Client: The target is ketohydroxyglutarate aldolase from Hyphomicrobiales.

Target sequence: MAEIGILVMVDKDRQSDLDQVAKALEARGLRVEQKLPRFRTITGTADSSLIEQLKTVQGVASVRPQQGVQLPPMGDDIPQ

Starting minibinder: MSERERLKLIMERLVERQFKRAGLKVDKEFIKELVAFLFATGGSEEGFYEAMELMAEQNPDLSRSEYRKIMRIFWWAIKQFRKLQ

Predicted complex (target, then binder):
């Protein structure tokens, strides 16, 4: 199993408790690197096998790997 | 310092300059978080739309003009991020 970058979205109604959610994630094996309260996001690293456990933490809306660099081309202009 | 962290600092300065040019309030903590979110989402289009939804949710008092300026800056920032990779 490999350690990967993890992106956690926190439920809107738990936004004021971001530190508490981060501590619960750490107890489940997430090494928290950043807390982004303006984006309801916690980032860090964890063994990839832990993703399903991390999803069970109260206040977590989603858990996913941080995206890699292999991206399709964007259009030249912003959609209006 | 890692290359990823160096790139984050470069991007923060580039975005800050764009906020200044656009006449937007320069909130350094917001800019740091915007850049961190950009990196966490890998500069993806999905991440762009997520960020714009979150910004509207978190900042209901933003004018339409301010929102559009930030949207343009973030789209431009993603393009810069992809160039620097």
């Amino acid at each position: 199993m490999a350690e990967i970058g993890i992106l956690v979205m926190v439920d809107k109604d738990r936004q004021s408790d971001l530190d508490q959610v981060a501590k619960a994630l750490e107890a489940r094996g997430l090494r928290v690197e950043q807390k982004l309260p303006r984006f309801r996001t916690i980032t860090g690293t964890a063994d990839s096998s832990l993703i399903e456990q991390l999803k069970t933490v109260q206040g977590v809306a989603s858990v996913r790997p941080q995206q890699g660099v292999q991206l399709p081309p964007m259009g030249d202009d912003i959609p209006q | 310092m890692s290359e990823r962290e160096r790139l984050k600092l470069i991007m923060e300065r580039l975005v800050e300059r764009q906020f200044k040019r656009a006449g937007l309030k320069v909130d350094k903590e917001f800019i740091k978080e915007l850049v961190a979110f950009l990196f966490a989402t890998g500069g993806s289009e999905e991440g762009f739309y997520e960020a714009m939804e979150l910004m509207a949710e978190q900042n209901p008092d933003l004018s339409r003009s301010e929102y559009r300026k930030i949207m343009r800056i973030f789209w431009w920032a993603i393009k810069q991020f992809r160039k620097l990779q």

Consultant: All structures and binding effects here are computed predictions, not measurements.

Client: If we make L34Y, E46R and Q58N, do we lose affinity?

Consultant: No, we gain predicted affinity, making this the current lead. Binder Asn58 keeps the hydrogen bond to target Gln15 and adds one to Arg38's backbone. Binder Tyr34 still contacts target Phe39, while binder Arg46 meets target Arg64 despite their like charges. No substitution earns individual credit.

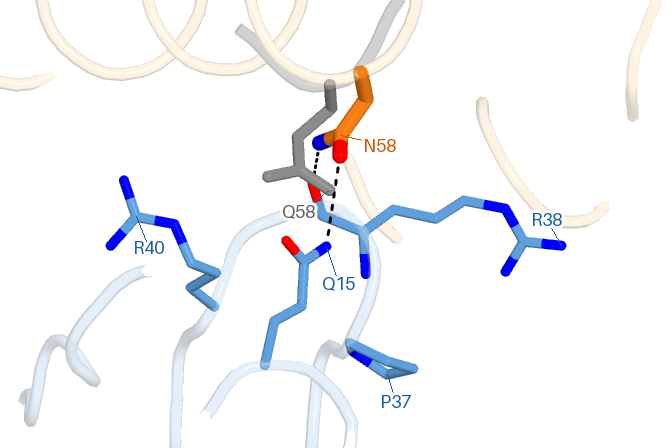
Q58N near target Gln15, Arg38 and Arg40, with the old side chain gray, the new orange and target residues blue. Each close-up shows one of several predicted models, with close polar atoms joined by dashes; the text goes by what most predictions agree on, which may be fewer bonds.

Client: How do R46Q, F48I and K79M look for binding?

Consultant: Poor; predicted binding deteriorates sharply. Binder Gln46 only grazes target Arg64, and binder Ile48 and Met79 lose target Pro79 and Met74, respectively. Isoleucine may lack phenylalanine's reach.

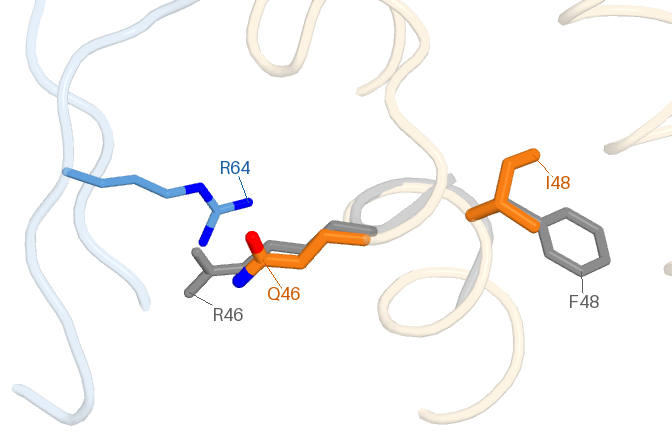
R46Q and F48I near target Arg64, with the old binder overlaid on the new pose.

Client: Any binding benefit from E50D, L54F and M71I?

Consultant: None. They're a large predicted liability. Binder Asp50, shorter than glutamate, loses the salt bridge to target Arg64, and binder Ile71 withdraws from target Ile78. Binder Phe54 gains target Met9, but binder Phe37 loses it, suggesting crowding.

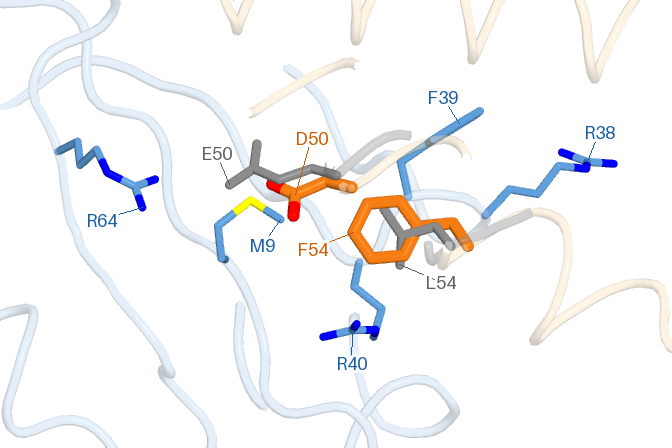
L54F and E50D near target Met9, Phe39, Arg40 and Arg64.

Client: How would E33L, G42V and E45T change engagement with the target?

Consultant: They greatly weaken predicted engagement, leaving no reliable binding arrangement. Binder Glu33 lies along target Leu36 through Phe39, making a salt bridge and backbone hydrogen bond with Arg38. Leucine can supply neither, though the other substitutions may contribute.

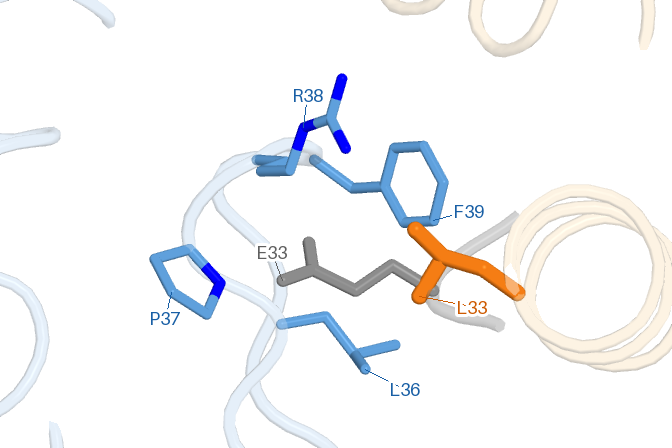
E33L near target Leu36, Pro37, Arg38 and Phe39.

Client: If we make E33Q, Y34F and R82H, do we lose affinity?

Consultant: Yes, predicted affinity falls. Binder Gln33 keeps glutamate's contacts except the salt bridge, and binder Phe34 retains target Phe39. Binder His82 loses arginine's contact with target Met74 and its hydrogen bond to Pro72's backbone, perhaps through shorter reach.

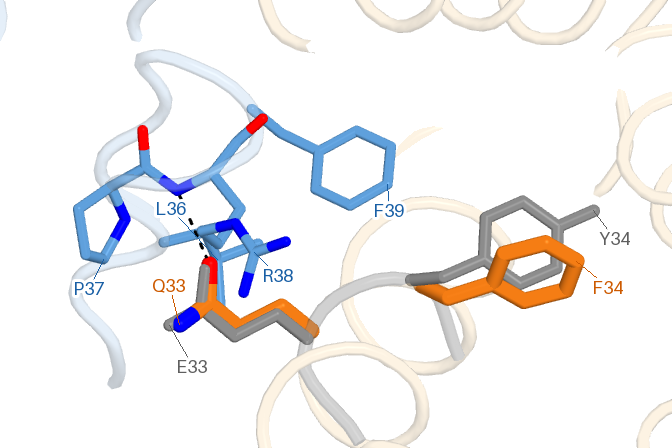
E33Q and Y34F near target Leu36 through Phe39.

Client: How do T41S, S44L and E57K look?

Consultant: Poor; modelled binding deteriorates badly. Binder positions 41 and 44 have little contact either way. Charge reversal seems likelier to matter: binder Lys57 forfeits glutamate's contact with target Lys12 and salt bridge to Arg40.

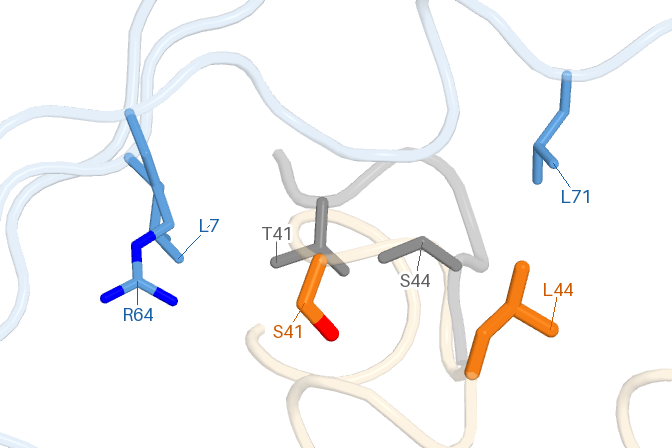
T41S and S44L near target Leu7, Arg64 and Leu71.

Client: Any benefit from E45Y, F48W and M71E?

Consultant: No predicted benefit, no harm. Binder Tyr45 keeps target Met74 but loses the hydrogen bond to Gly75's backbone. Binder Trp48 spans target Ile78 and Pro79, and binder Glu71 retains target Ile78. This region seems accommodating.

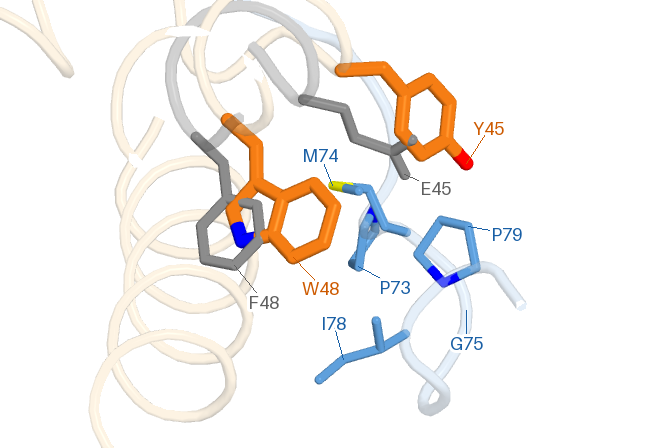
E45Y and F48W near target Met74, Gly75, Ile78 and Pro79.

Client: How would E33D, G42M and E57L change engagement?

Consultant: They weaken it greatly in the model. Binder Asp33 keeps its charge but holds only target Phe39, suggesting that length matters. Binder Leu57 cannot form the salt bridge to target Arg40, and binder Met42 merely brushes target Leu71.

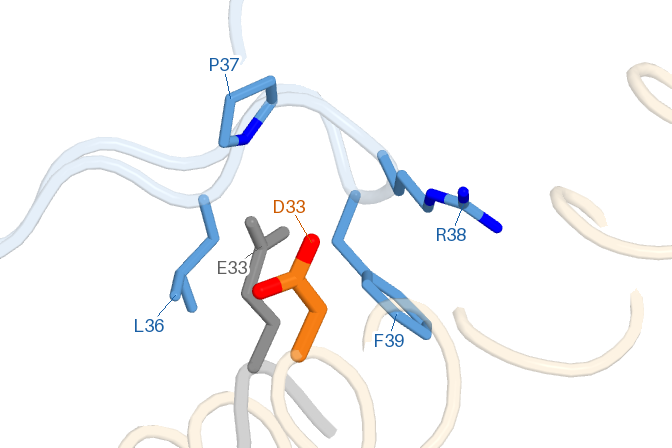
E33D near target Leu36 through Phe39.

Client: If we make E33Q, M71F and W75T, do we lose affinity?

Consultant: No, predicted affinity is roughly kept. Binder Gln33 preserves the backbone hydrogen bond to target Arg38, whose salt bridge passes to binder Asp27. Binder Phe71 and Thr75 lose their hold on the target's tail, including Ile78. The contacts don't explain why that costs so little.

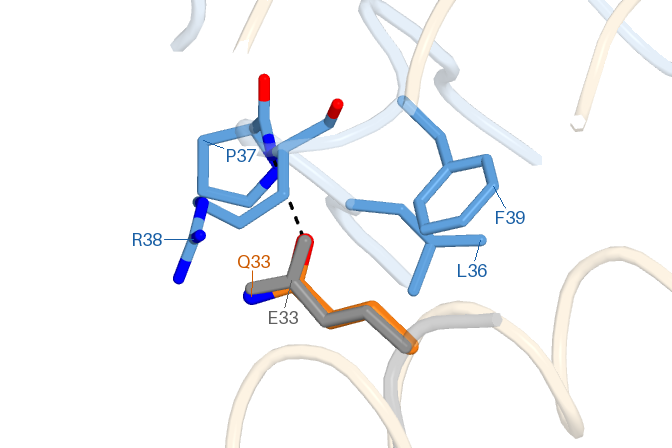
E33Q near target Leu36 through Phe39.

Client: How do F48I, E57D and Q85N look?

Consultant: Poor; predicted binding drops steeply and the binder shifts. Binder Asp57 adds a salt bridge to target Lys12, and binder Asn85 reaches target Val69. But binder Ile48 again loses target Pro79, and other tail contacts disappear, making F48I a suspect.

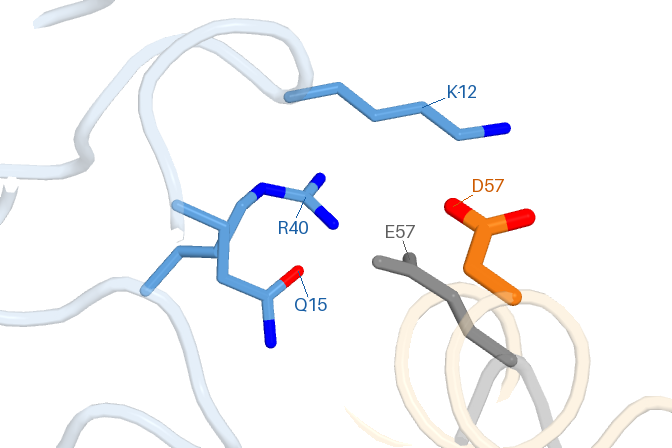
E57D near target Lys12, Gln15 and Arg40.

Client: Any benefit from Y34F, E57Q and R82V?

Consultant: None. They're a predicted liability. Binder Phe34 keeps target Phe39, but binder Gln57 loses target Lys12 and trades the Arg40 salt bridge for a hydrogen bond. Binder Val82 gives up target Leu71, Met74 and the hydrogen bond to Pro72's backbone.

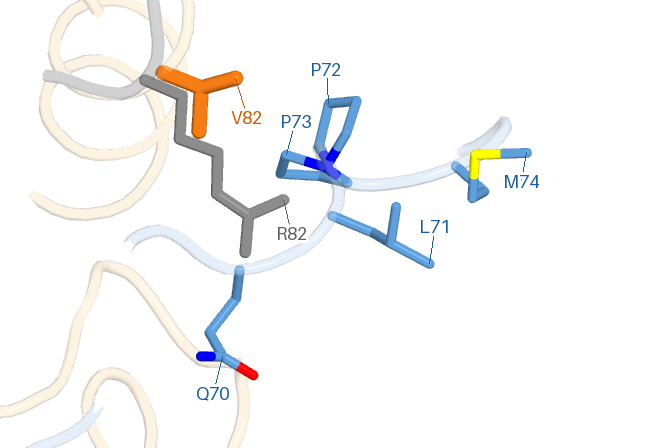
R82V near target Gln70 through Met74.

Client: How would A36D, L54V and E57D change engagement?

Consultant: They strengthen predicted engagement, so this becomes the current lead. Binder Asp57 forms salt bridges with target Lys12 and Arg40, while binder Asp36 retains target Leu36. Binder Val54 releases target Arg40 but keeps Phe39, which binder Ala51 now contacts too. Valine may allow a closer fit, though the credit is shared.

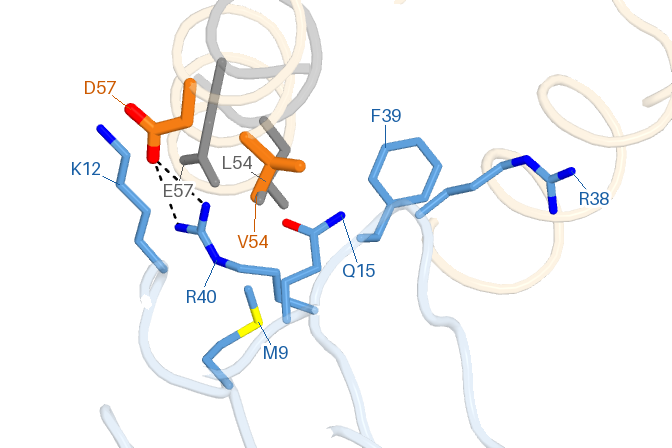
L54V and E57D near target Met9, Lys12, Phe39 and Arg40.

Client: If we make Y34F, E45L and M52L, do we lose affinity?

Consultant: No, computed affinity holds about level. Binder Phe34 keeps target Phe39, so tyrosine's hydroxyl looks dispensable. Binder Leu45 gives up target Met74 and Gly75, and binder position 52 stays outside the interface.

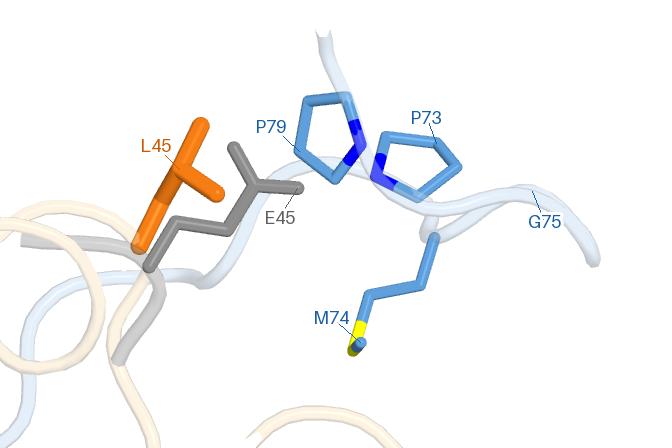
E45L near target Met74, Gly75 and Pro79.

Client: How do F39M, G42P and S44R look?

Consultant: Poor; predicted binding deteriorates. These binder positions have little target contact before or after, so direct contacts explain little. Proline may distort the binder's loop; binder Phe37 loses target Met9, and binder Glu45 moves from target Met74 to Pro79.

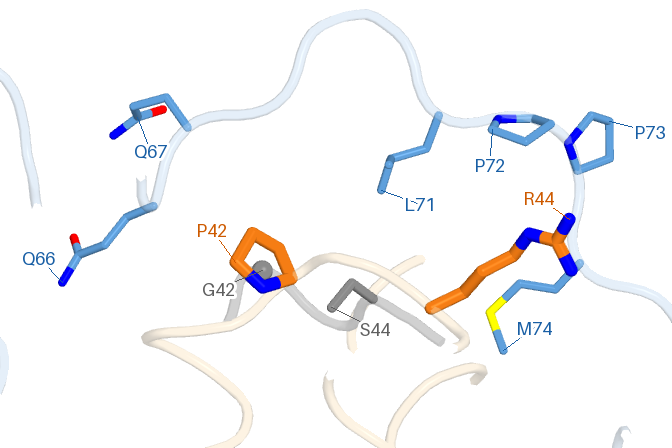
S44R and G42P near target Gln66, Gln67 and Leu71.

Client: Any benefit from E33W, E50Q and R82W?

Consultant: None. They're a severe predicted liability, with no dependable docking. The binder loses the charges pairing Glu33 with target Arg38 and Glu50 with target Arg64, plus the arginine bonding to target Pro72's backbone. Tryptophan's bulk may also interfere.

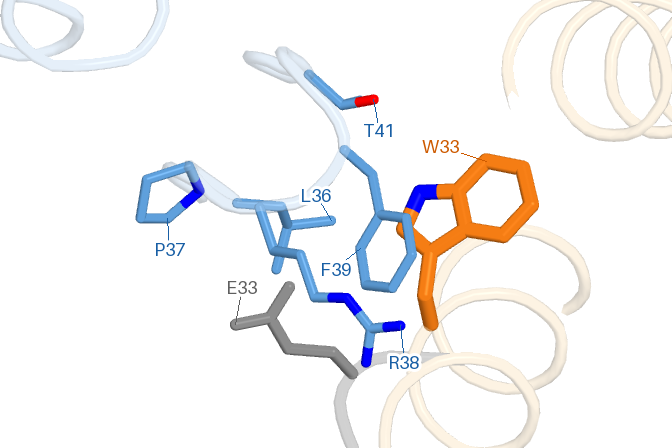
E33W near target Leu36 through Phe39 and Thr41.

Client: How would E45Q, G47N and A51E change engagement?

Consultant: They weaken predicted engagement sharply. Binder Gln45 keeps target Met74 but loses Gly75, while binder Asn47, like glycine, only skims target Arg64. Binder Glu51 loses alanine's close contact with target Phe39, suggesting that a larger, charged group fits poorly there.

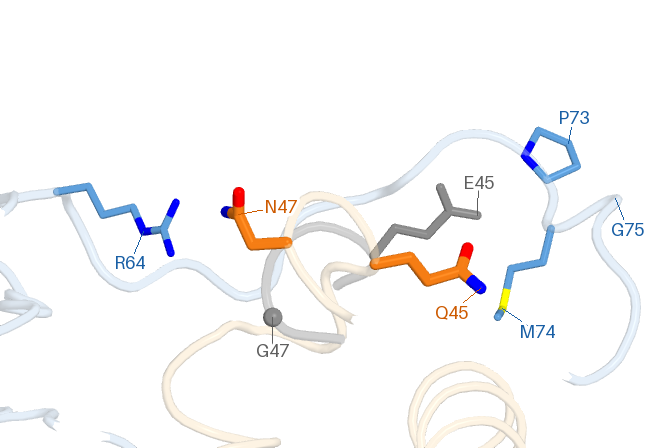
E45Q and G47N near target Arg64, Met74 and Gly75.

Client: If we make A40L, R46D and R72Y, do we lose affinity?

Consultant: Yes, predicted affinity falls a long way. Binder Asp46 loses target Arg64 despite their opposite charges, while binder Tyr72 retains target Ile78. Binder Leu40 gains target Leu36 and Thr43 but may act as a wedge, since binder Phe37 loses target Thr41 and binder Ala51 loses target Phe39.

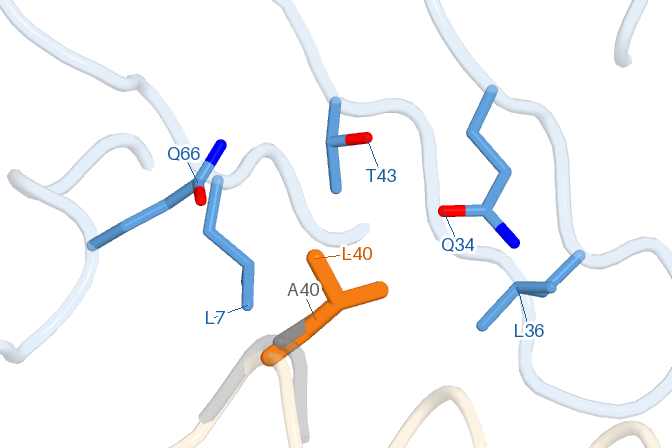
A40L near target Leu7, Leu36 and Thr43.

Client: How do E29D, E33K and F37K look?

Consultant: Poor; predicted binding collapses, with no convincing placement. Binder Glu29 has little contact to lose. Binder Lys33 would probably repel target Arg38, and binder Lys37 replaces a ring nestled against target Met9, Phe39 and Thr41 with a charge.

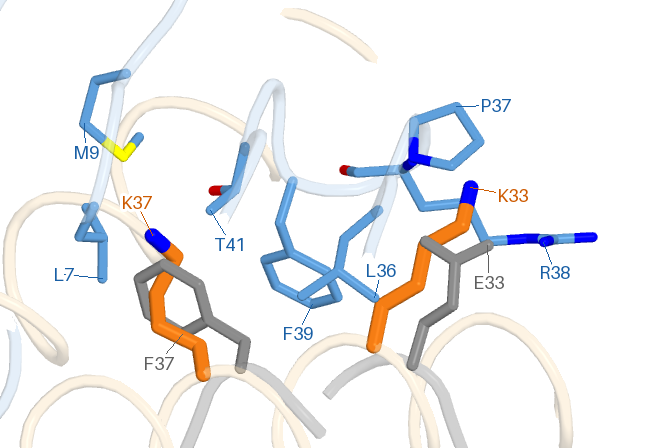
E33K and F37K near target Met9, Arg38, Phe39 and Thr41, with the variant overlaid on the earlier pose.

Client: Which design comes out best, and what does this target want?

Consultant: The best predicted design carries L34Y, A36D, E46R, L54V, E57D and Q58N: MSERERLKLIMERLVERQFKRAGLKVDKEFIKEYVDFLFATGGSERGFYEAMEVMADNNPDLSRSEYRKIMRIFWWAIKQFRKLQ

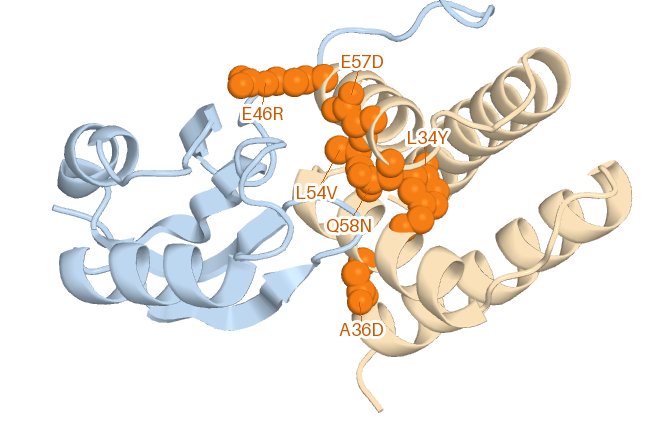
The whole final complex, with the target pale blue, the binder pale orange and side chains changed from the start as orange spheres.

Consultant: The predictions favor a hydrophobic cluster around target Phe39: aromatic binder residues at 30, 34 and 37, with compact Ala51 and Val54. Around it, binder acids meet target bases: Glu33 with Arg38, Glu50 with Arg64, and Asp57 with Lys12 and Arg40. Binder position 33 seems to need length and hydrogen bonding, since glutamine can be tolerated. Binder Asn58 also bonds to target Arg38's backbone.

Along the target's tail, the predictions favor an aromatic at binder position 48 and arginine at 82, while 45, 71 and 75 appear more forgiving. They also favor keeping binder Arg46 and Gly42, and avoiding bulk at 40 and 51, a shorter acid at 33 or 50, and hydrophobic or positive residues at 33 and 57. Every substitution comes in a group, so these individual preferences remain inferences.